The target is DNA polymerase III subunit delta from Candidatus Gottesmanbacteria.

Target sequence: MIKTNITFIHGNDVAGSRKLLSDEKEKFPDHEIISLDGVNISISDLINAGDSISLFAPEKLIIVENFFKNKITKEKEELIKYLNSRMHKYLIIFWDNKEIDKKSLTRNFPNAKIICSSYPPLLFKFLDSIGCINSNLLISMFHDLIREKSTEVIFAMIVRQWRLLLIASDLGKPGLSKMAPWQIHKILKQARNFTFKKLFISYRQLLSIDIKIKNGQSPYSLEQLLDIFLLSL

Starting nanobody sequence: QVQLVESGGGLVQAGGSLRLSCTASGRNSDFQMEAWFRQAPGKEREFLATVINKNGYTYYMDSVKGRFTISRDKGKNTVYLQMDSLKPEDTAVYYCTAQRELLSDDHYWGQGTQVTVSS

Predicted complex (target, then binder):
């Protein structure tokens, strides 16, 4: 078993990576938690945070957010070298809101515990296929996804997809202006496979599922409710 | 209000077959979805199969797929569960359920019918 003082949490499933960060923090209930913005962090920022004296907690947990948001500067390279030469001096969790290339992470932090919370590529293929392929294939993709991600994550992404479809059907391209052009094209095309009325009814069904699960009032599991939902499209 | 009544349960030898019926009585018995569950003693209620009445699509859990068939007779307000290749582990109380609106909160449940499969 390799014990390390550096943990790196990343991935494009931000809600999942935030939960992982919260879970890691809970392992150190008696530590003073110090959060640093990692975008332009310096060695002196780290030393000042890690070496300061706390009257109320003998140990410190340093959290550095978004270290890889910008290009790695020479100053960040020196910080990485400093930490690698002193792996046990600081207890640090890095958290980034995007997926960082694994080769880059292992090169820079060879002894860090690395935890990724990202959406599998199959998830986006599944979401794009709704209304475009037959129900048997769609349900098969859904079951493949459950092996990789929790049903709750997939449900949340289905709800997000339905909101986009509703906007596309109701408002068209202007309602989607924050998305990349290729994403806008895909969602507009997908929305044409439904009437607005069908999208609205289906969205209300998704909300009903959410209420039932949160209140524990369904004789069906979330997986079963989603199977029924997908079959009914 | 609406009442669901199951029938067709009983004792059967392993490898045998039974057909369960669930008849809806009362006014306003237009259901969008009907389903079968079972519960063995000391175990949680288990979903088995459903039929979506508007489009006729059916769905089965892996434990019964290929052995059980759900079907509906709209004219008789009756849903059936044809159970073939029965095993001793299929022994349970079988319940039908119905919903007026798909994926809604309002579930109607029958009282159940006992199925016992002997080895």
């Amino acid at each position: 078993m390799i014990k390390t003082n550096i943990t790196f949490i990343h991935g494009n499933d931000v809600a999942g990576s935030r939960k992982l960060l919260s879970d890691e923090k809970e392992k150190f209930p008696d530590h003073e938690i110090i959060s640093l913005d990692g975008v332009n962090i310096s060695i002196s920022d780290l030393i000042n945070a890690g070496d300061s004296i706390s009257l109320f907690a003998p140990e410190k947990l340093i959290i550095v957010e978004n270290f890889f948001k910008n290009k790695i500067t020479k100053e960040k390279e020196e910080l990485i070298k400093y930490l690698n030469s002193r792996m046990h001096k600081y207890l640090i969790i890095f958290w980034d809101n995007k997926e960082i290339d694994k080769k880059s992470l292992t090169r820079n932090f060879p002894n860090a515990k690395i935890i990724c919370s990202s959406y599998p590529p199959l998830l986006f293929k599944f979401l794009d296929s709704i209304g475009c392929i037959n129900s048997n294939l769609l349900i098969s993709m859904f079951h493949d996804l459950i092996r990789e991600k929790s049903t709750e994550v997939i449900f949340a992404m289905i709800v997000r997809q339905w909101r986009l479809l509703l906007i596309a059907s109701d408002l068209g391209k202007p309602g989607l202006s924050k998305m990349a052009p290729w994403q806008i094209h895909k969602i507009l095309k997908q929305a044409r496979n439904f009437t607005f009325k069908k999208l609205f009814i289906s969205y209300r069904q998704l909300l009903s599922i959410d209420i039932k699960i949160k209140n524990g009032q369904s004789p069906y599991s979330l997986e079963q409710l989603l199977d029924i939902f997908l079959l009914s499209l | 209000q609406v009442q669901l009544v199951e029938s067709g349960g009983g004792l059967v030898q392993a490898g045998g077959s039974l057909r369960l019926s669930c008849t809806a009585s009362g006014r306003n018995s237009d259901f969008q979805m009907e389903a079968w569950f079972r519960q063995a003693p000391g175990k949680e209620r288990e979903f088995l199969a459903t039929v979506i009445n508007k489009n006729g699509y059916t769905y089965y859990m892996d434990s019964v797929k290929g052995r059980f068939t759900i079907s509906r007779d709209k004219g008789k307000n009756t849903v059936y569960l044809q159970m073939d290749s029965l095993k001793p582990e299929d022994t349970a109380v079988y319940y039908c359920t119905a919903q007026r609106e798909l994926l809604s909160d309002d579930h109607y449940w029958g009282q159940g019918t006992q199925v016992t499969v002997s080895s």

Every structure and every effect on binding described here is a computer prediction rather than a measurement.

## Design 1: T58->I

The starting nanobody is the first parent sequence. Its T58, in CDR2, only grazes target L231. Once T58->I is introduced, the nanobody is predicted to become a weaker binder. It has no reliable modelled pose, so contacts cannot explain the loss, and T58 stays.

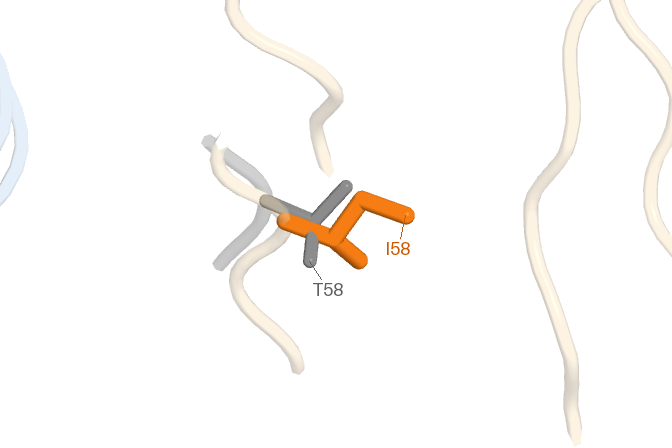
T58->I, with the old side chain gray and the new one orange; target residues, blue in the close-ups, are too distant to be drawn here. Each close-up shows one of several predicted models, with close polar atoms joined by dashes; some don't hold up in repeat predictions, and the text doesn't count them.

## Design 2: N55->D

Binder N55, also in CDR2, brushes target L231 and S232. The predicted effect of N55->D is a large impairment. No dependable pose emerges, and the swap is dropped. Aspartate is about the size of asparagine, so the cost may lie in its negative charge or the lost hydrogen-bond donor.

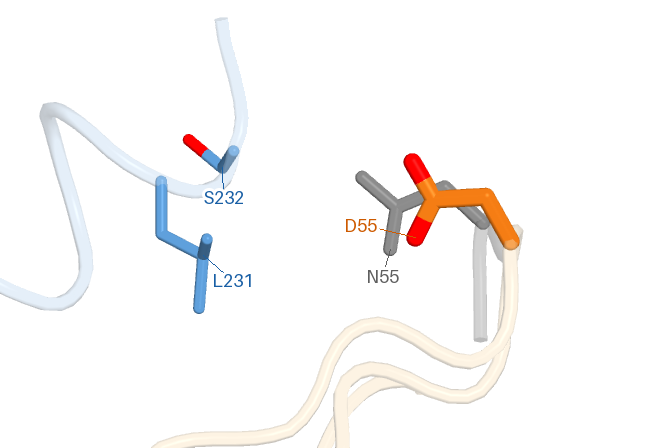
N55->D, overlaid on the parent's pose, beside target L231 and S232.

## Design 3: L102->T and S104->Q

In CDR3, L102 lightly touches target Q205, I228 and S232, while S104 makes a backbone hydrogen bond to target K212. With L102->T and S104->Q, predicted affinity worsens. The binder cannot be placed with confidence, and neither swap is kept. Threonine offers less nonpolar surface than leucine, but either change could be responsible.

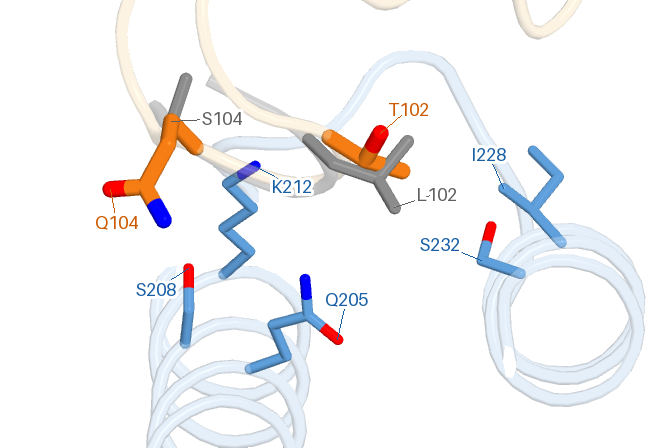
L102->T and S104->Q with target Q205, S208, K212, I228 and S232.

## Design 4: Y57->L

The ring of Y57, in CDR2, rests against target L231. For predicted binding, Y57->L is highly beneficial. L57 meets the same target leucine, so the gain may reflect fit: a slimmer aliphatic chain could settle there more easily than a broad ring. This design becomes the parent sequence.

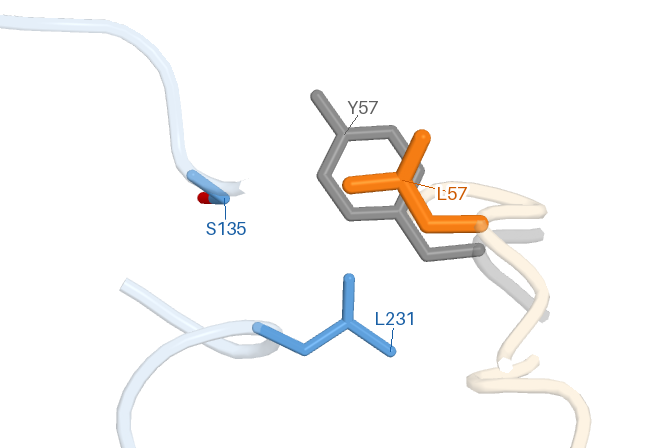
Y57->L with target S135 and L231.

## Design 5: L102->W

In the new parent sequence, L102 lies against target S232. Once L102->W is introduced, the nanobody is expected to bind about as tightly as before.

W102 reaches target Q205, I228 and F229, and binder D105 gains a salt bridge to target K212. However, binder L103 gives up target I228 and F229 and its backbone hydrogen bond to S208, leaning on S208 and K212 instead. Tryptophan seems largely to take over surface that its neighbour already covered. L102 stays.

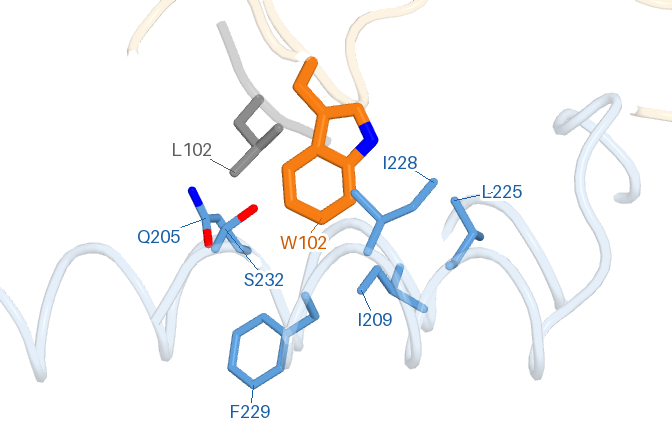
L102->W with target Q205, I209, L225, I228, F229 and S232.

## Design 6: L102->K

The same CDR3 leucine, next to target S232, now becomes lysine. The computed outcome for L102->K is a severe impairment. No trustworthy pose is found, and the swap is discarded. Since bulky tryptophan is tolerated, the likelier problem is a charge beside the target's nonpolar I228 and F229.

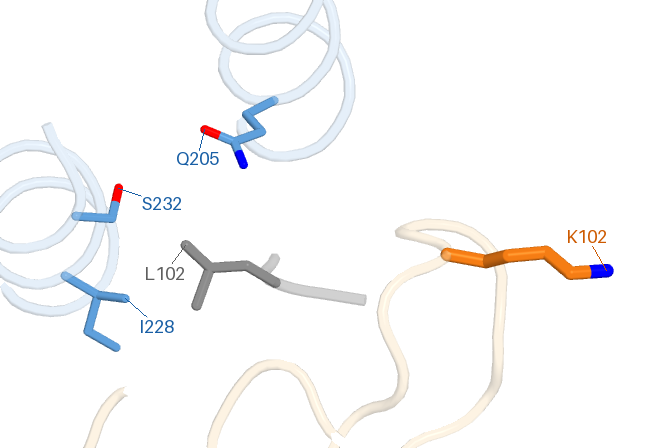
L102->K, overlaid on the parent's pose, near target Q205, I228 and S232.

## Design 7: I52->L and H107->Y

I52 in CDR2 contacts target L231, and H107 in CDR3 sits against the target loop residues P219 and Y220. With I52->L and H107->Y, predicted affinity improves.

L52 keeps target L231 and adds S232, although binder L102 loses its contact there. Y107 keeps the loop contacts and adds a hydrogen bond to target K212. Leucine's different branching or tyrosine's longer reach could each help, and the pair cannot be separated. Both enter the parent sequence.

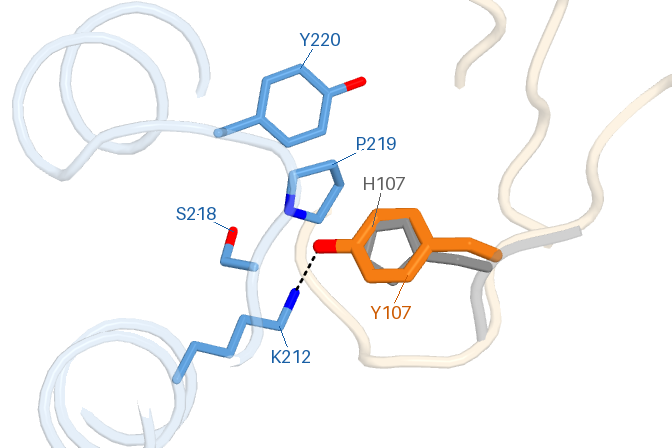
H107->Y with target K212, S218, P219 and Y220.

## Design 8: M33->L and G56->D

M33 in CDR1 touches target Y220 and I228, while G56 in CDR2 has no lasting target contact. For modelled binding, M33->L with G56->D is harmful.

L33 holds target I228 but loses Y220, D56 finds no steady partner, and binder Y59 picks up target I139. Leucine's shorter reach may matter, or CDR2 may suffer from exchanging a flexible glycine for a charge. Neither swap is kept.

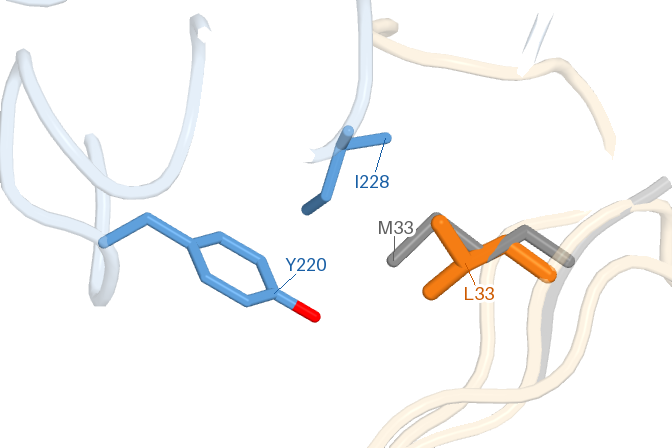
M33->L with target Y220 and I228.

## Design 9: M33->L and L57->K

In the parent sequence, M33 still spans target Y220 and I228, and L57 meets target L231. Once M33->L and L57->K are introduced, predicted binding is neither clearly tighter nor weaker.

L33 again loses target Y220, and binder Y59 again gains target I139. K57 retains target L231, plausibly through its aliphatic stem, and hydrogen-bonds to target S135. Either lysine offsets a cost of M33->L, or that swap is nearly neutral and G56->D caused the previous loss. The parent sequence is unchanged.

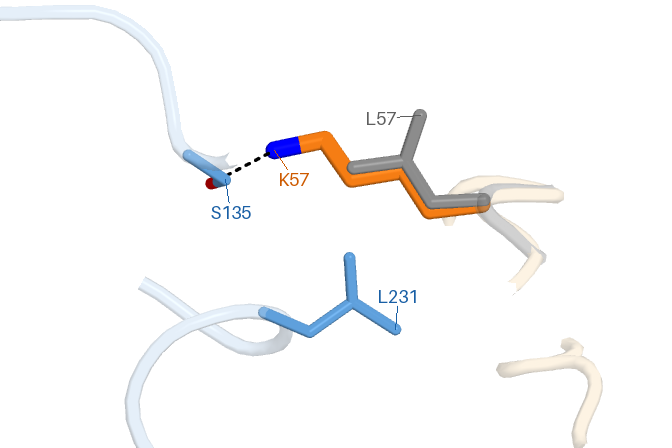
L57->K with target S135 and L231.

## Design 10: L52->Y

Binder L52 nestles against target L231 and S232. The prediction for L52->Y is a large impairment. The resulting pose is too uncertain to read. Both isoleucine and leucine fit here, which suggests that tyrosine's rigid ring is too large for the space against the target helix. L52 stays.

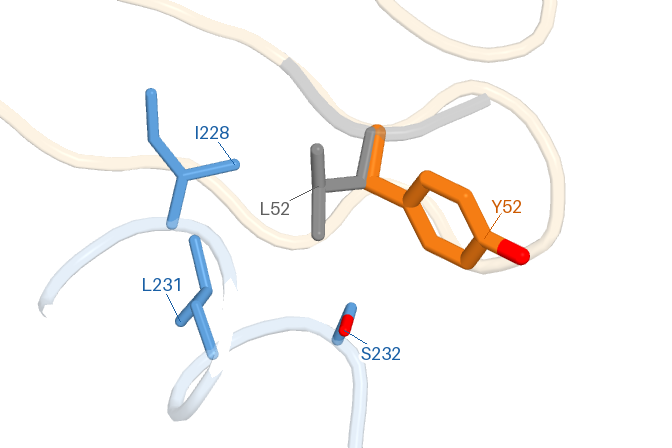
L52->Y, overlaid on the parent's pose, with target I228, L231 and S232.

## Design 11: M33->Y

This swap puts an aromatic ring where binder M33 bridges target Y220 and I228. With M33->Y, predicted affinity worsens sharply. The model yields no convincing pose. Methionine and leucine both allow one, so tyrosine probably crowds this site or buries its hydroxyl without a partner. M33 is retained.

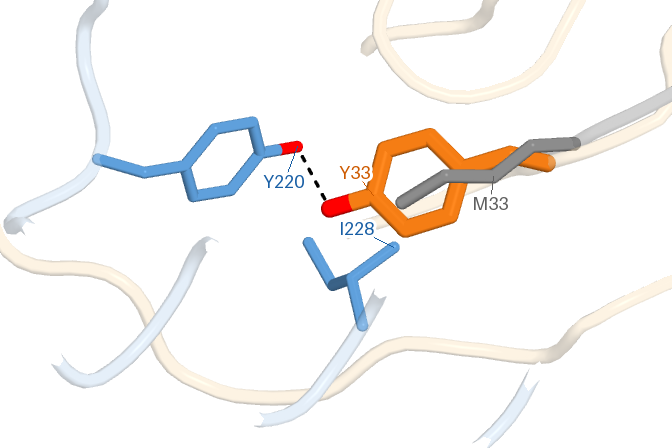
M33->Y with target Y220 and I228.

## Design 12: Y59->N and L103->A

Y59 in CDR2 lies against target D227 and hydrogen-bonds to it and to H143. L103 in CDR3 covers target Q205, I209, I228 and F229, with backbone hydrogen bonds to S208 and K212. For predicted binding, Y59->N with L103->A is very harmful.

N59 only skims target E223, and A103 scarcely reaches target Q205 and S208. The binder shifts, picking up contacts elsewhere while its framework residues F37 and F47 lose target Y220. Shortening both side chains probably removes important anchors, though their separate contributions are unknown. Both swaps are dropped.

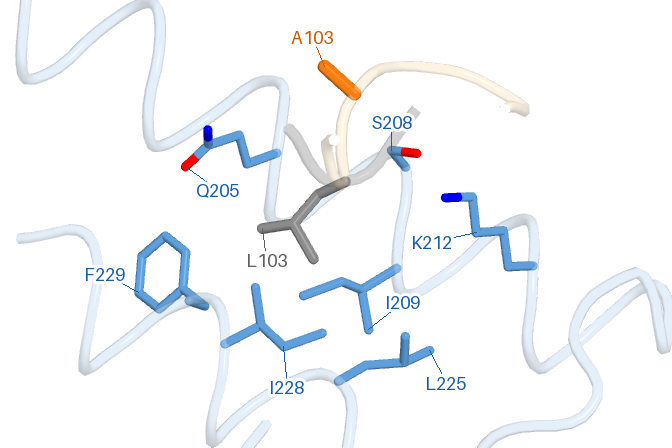
L103->A with target Q205, S208, I209, K212, L225, I228 and F229.

## Design 13: R100->K and D105->S

In CDR3, R100 has no persistent target contact, and D105 only brushes target K212. Once R100->K and D105->S are introduced, the nanobody is predicted to become a tighter binder.

K100 still has no steady target partner, but backbone hydrogen bonds now link binder S105, S104 and L102 to target K212, S208 and Q205, respectively. Binder T50 also meets target I228. In exchange, binder L103 loses target I209, and both it and Y107 lose hydrogen bonds to target K212. The swaps may together let CDR3 settle better along the target helix. This design becomes the parent sequence.

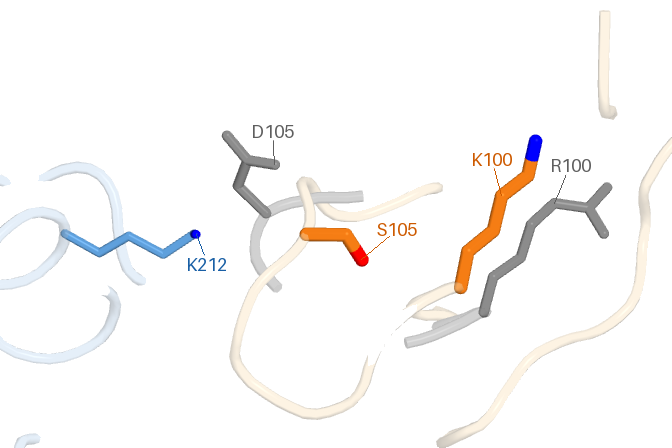
R100->K and D105->S with target K212.

## Design 14: L103->F and Y107->D

Binder L103 now touches target Q205, I228 and F229, with a backbone hydrogen bond to S208. Binder Y107 rests on target K212, P219 and Y220. For predicted binding, L103->F with Y107->D makes little difference.

F103 adds target I209 and L225, and its backbone bond moves to K212, while D107 keeps only target P219. Binder L102 loses its backbone bond to target Q205. Fuller nonpolar packing at 103 may balance the ring lost at 107, but neither swap is tested alone. The parent sequence stands.

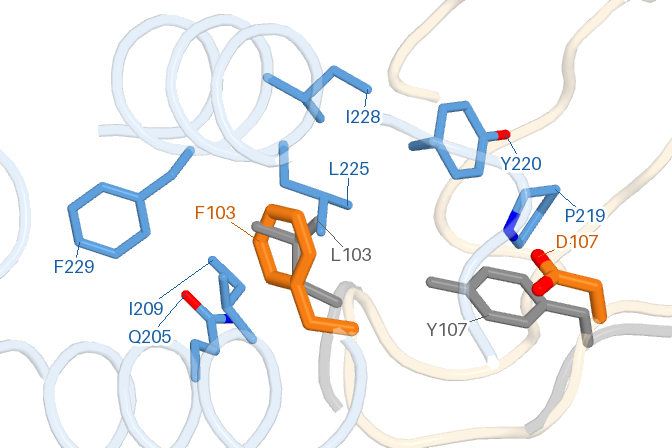
L103->F and Y107->D with target Q205, I209, P219, Y220, L225, I228 and F229.

## What the target asks of a binder

Design 13 is the best overall, carrying I52->L, Y57->L, R100->K, D105->S and H107->Y. It has a confidently modelled interface and is predicted to bind far better than the starting nanobody.

Final sequence: QVQLVESGGGLVQAGGSLRLSCTASGRNSDFQMEAWFRQAPGKEREFLATVLNKNGLTYYMDSVKGRFTISRDKGKNTVYLQMDSLKPEDTAVYYCTAQKELLSSDYYWGQGTQVTVSS

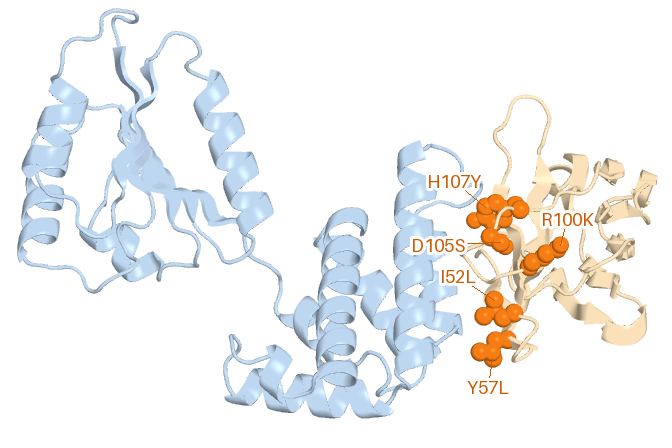
The final complex, with the target pale blue, the binder pale orange and side chains that differ from the start as orange spheres.

The predictions favor medium-sized nonpolar side chains against the target's I228 and L231: methionine at binder position 33 and leucine at 52 and 57. Only the gain at 57 is traced to a single swap. Around target P219 and Y220, the favored design places aromatic rings, Y107 and the unvaried framework residues F37, F47 and W109.

They also favor keeping binder Y59, which hydrogen-bonds to target D227, and sizeable hydrophobic residues at 102 and 103. K100 and S105 are favored as a pair, with CDR3 making backbone hydrogen bonds to target Q205, S208 and K212.

The predictions argue against tyrosine at binder positions 33, 52 and 57, aspartate at 55, isoleucine at 58, lysine at 102, and shrinking 59 and 103 together. They also disfavor the pairs T102 with Q104 and L33 with D56. A larger side chain is best judged by what its neighbours lose as well as by what it touches.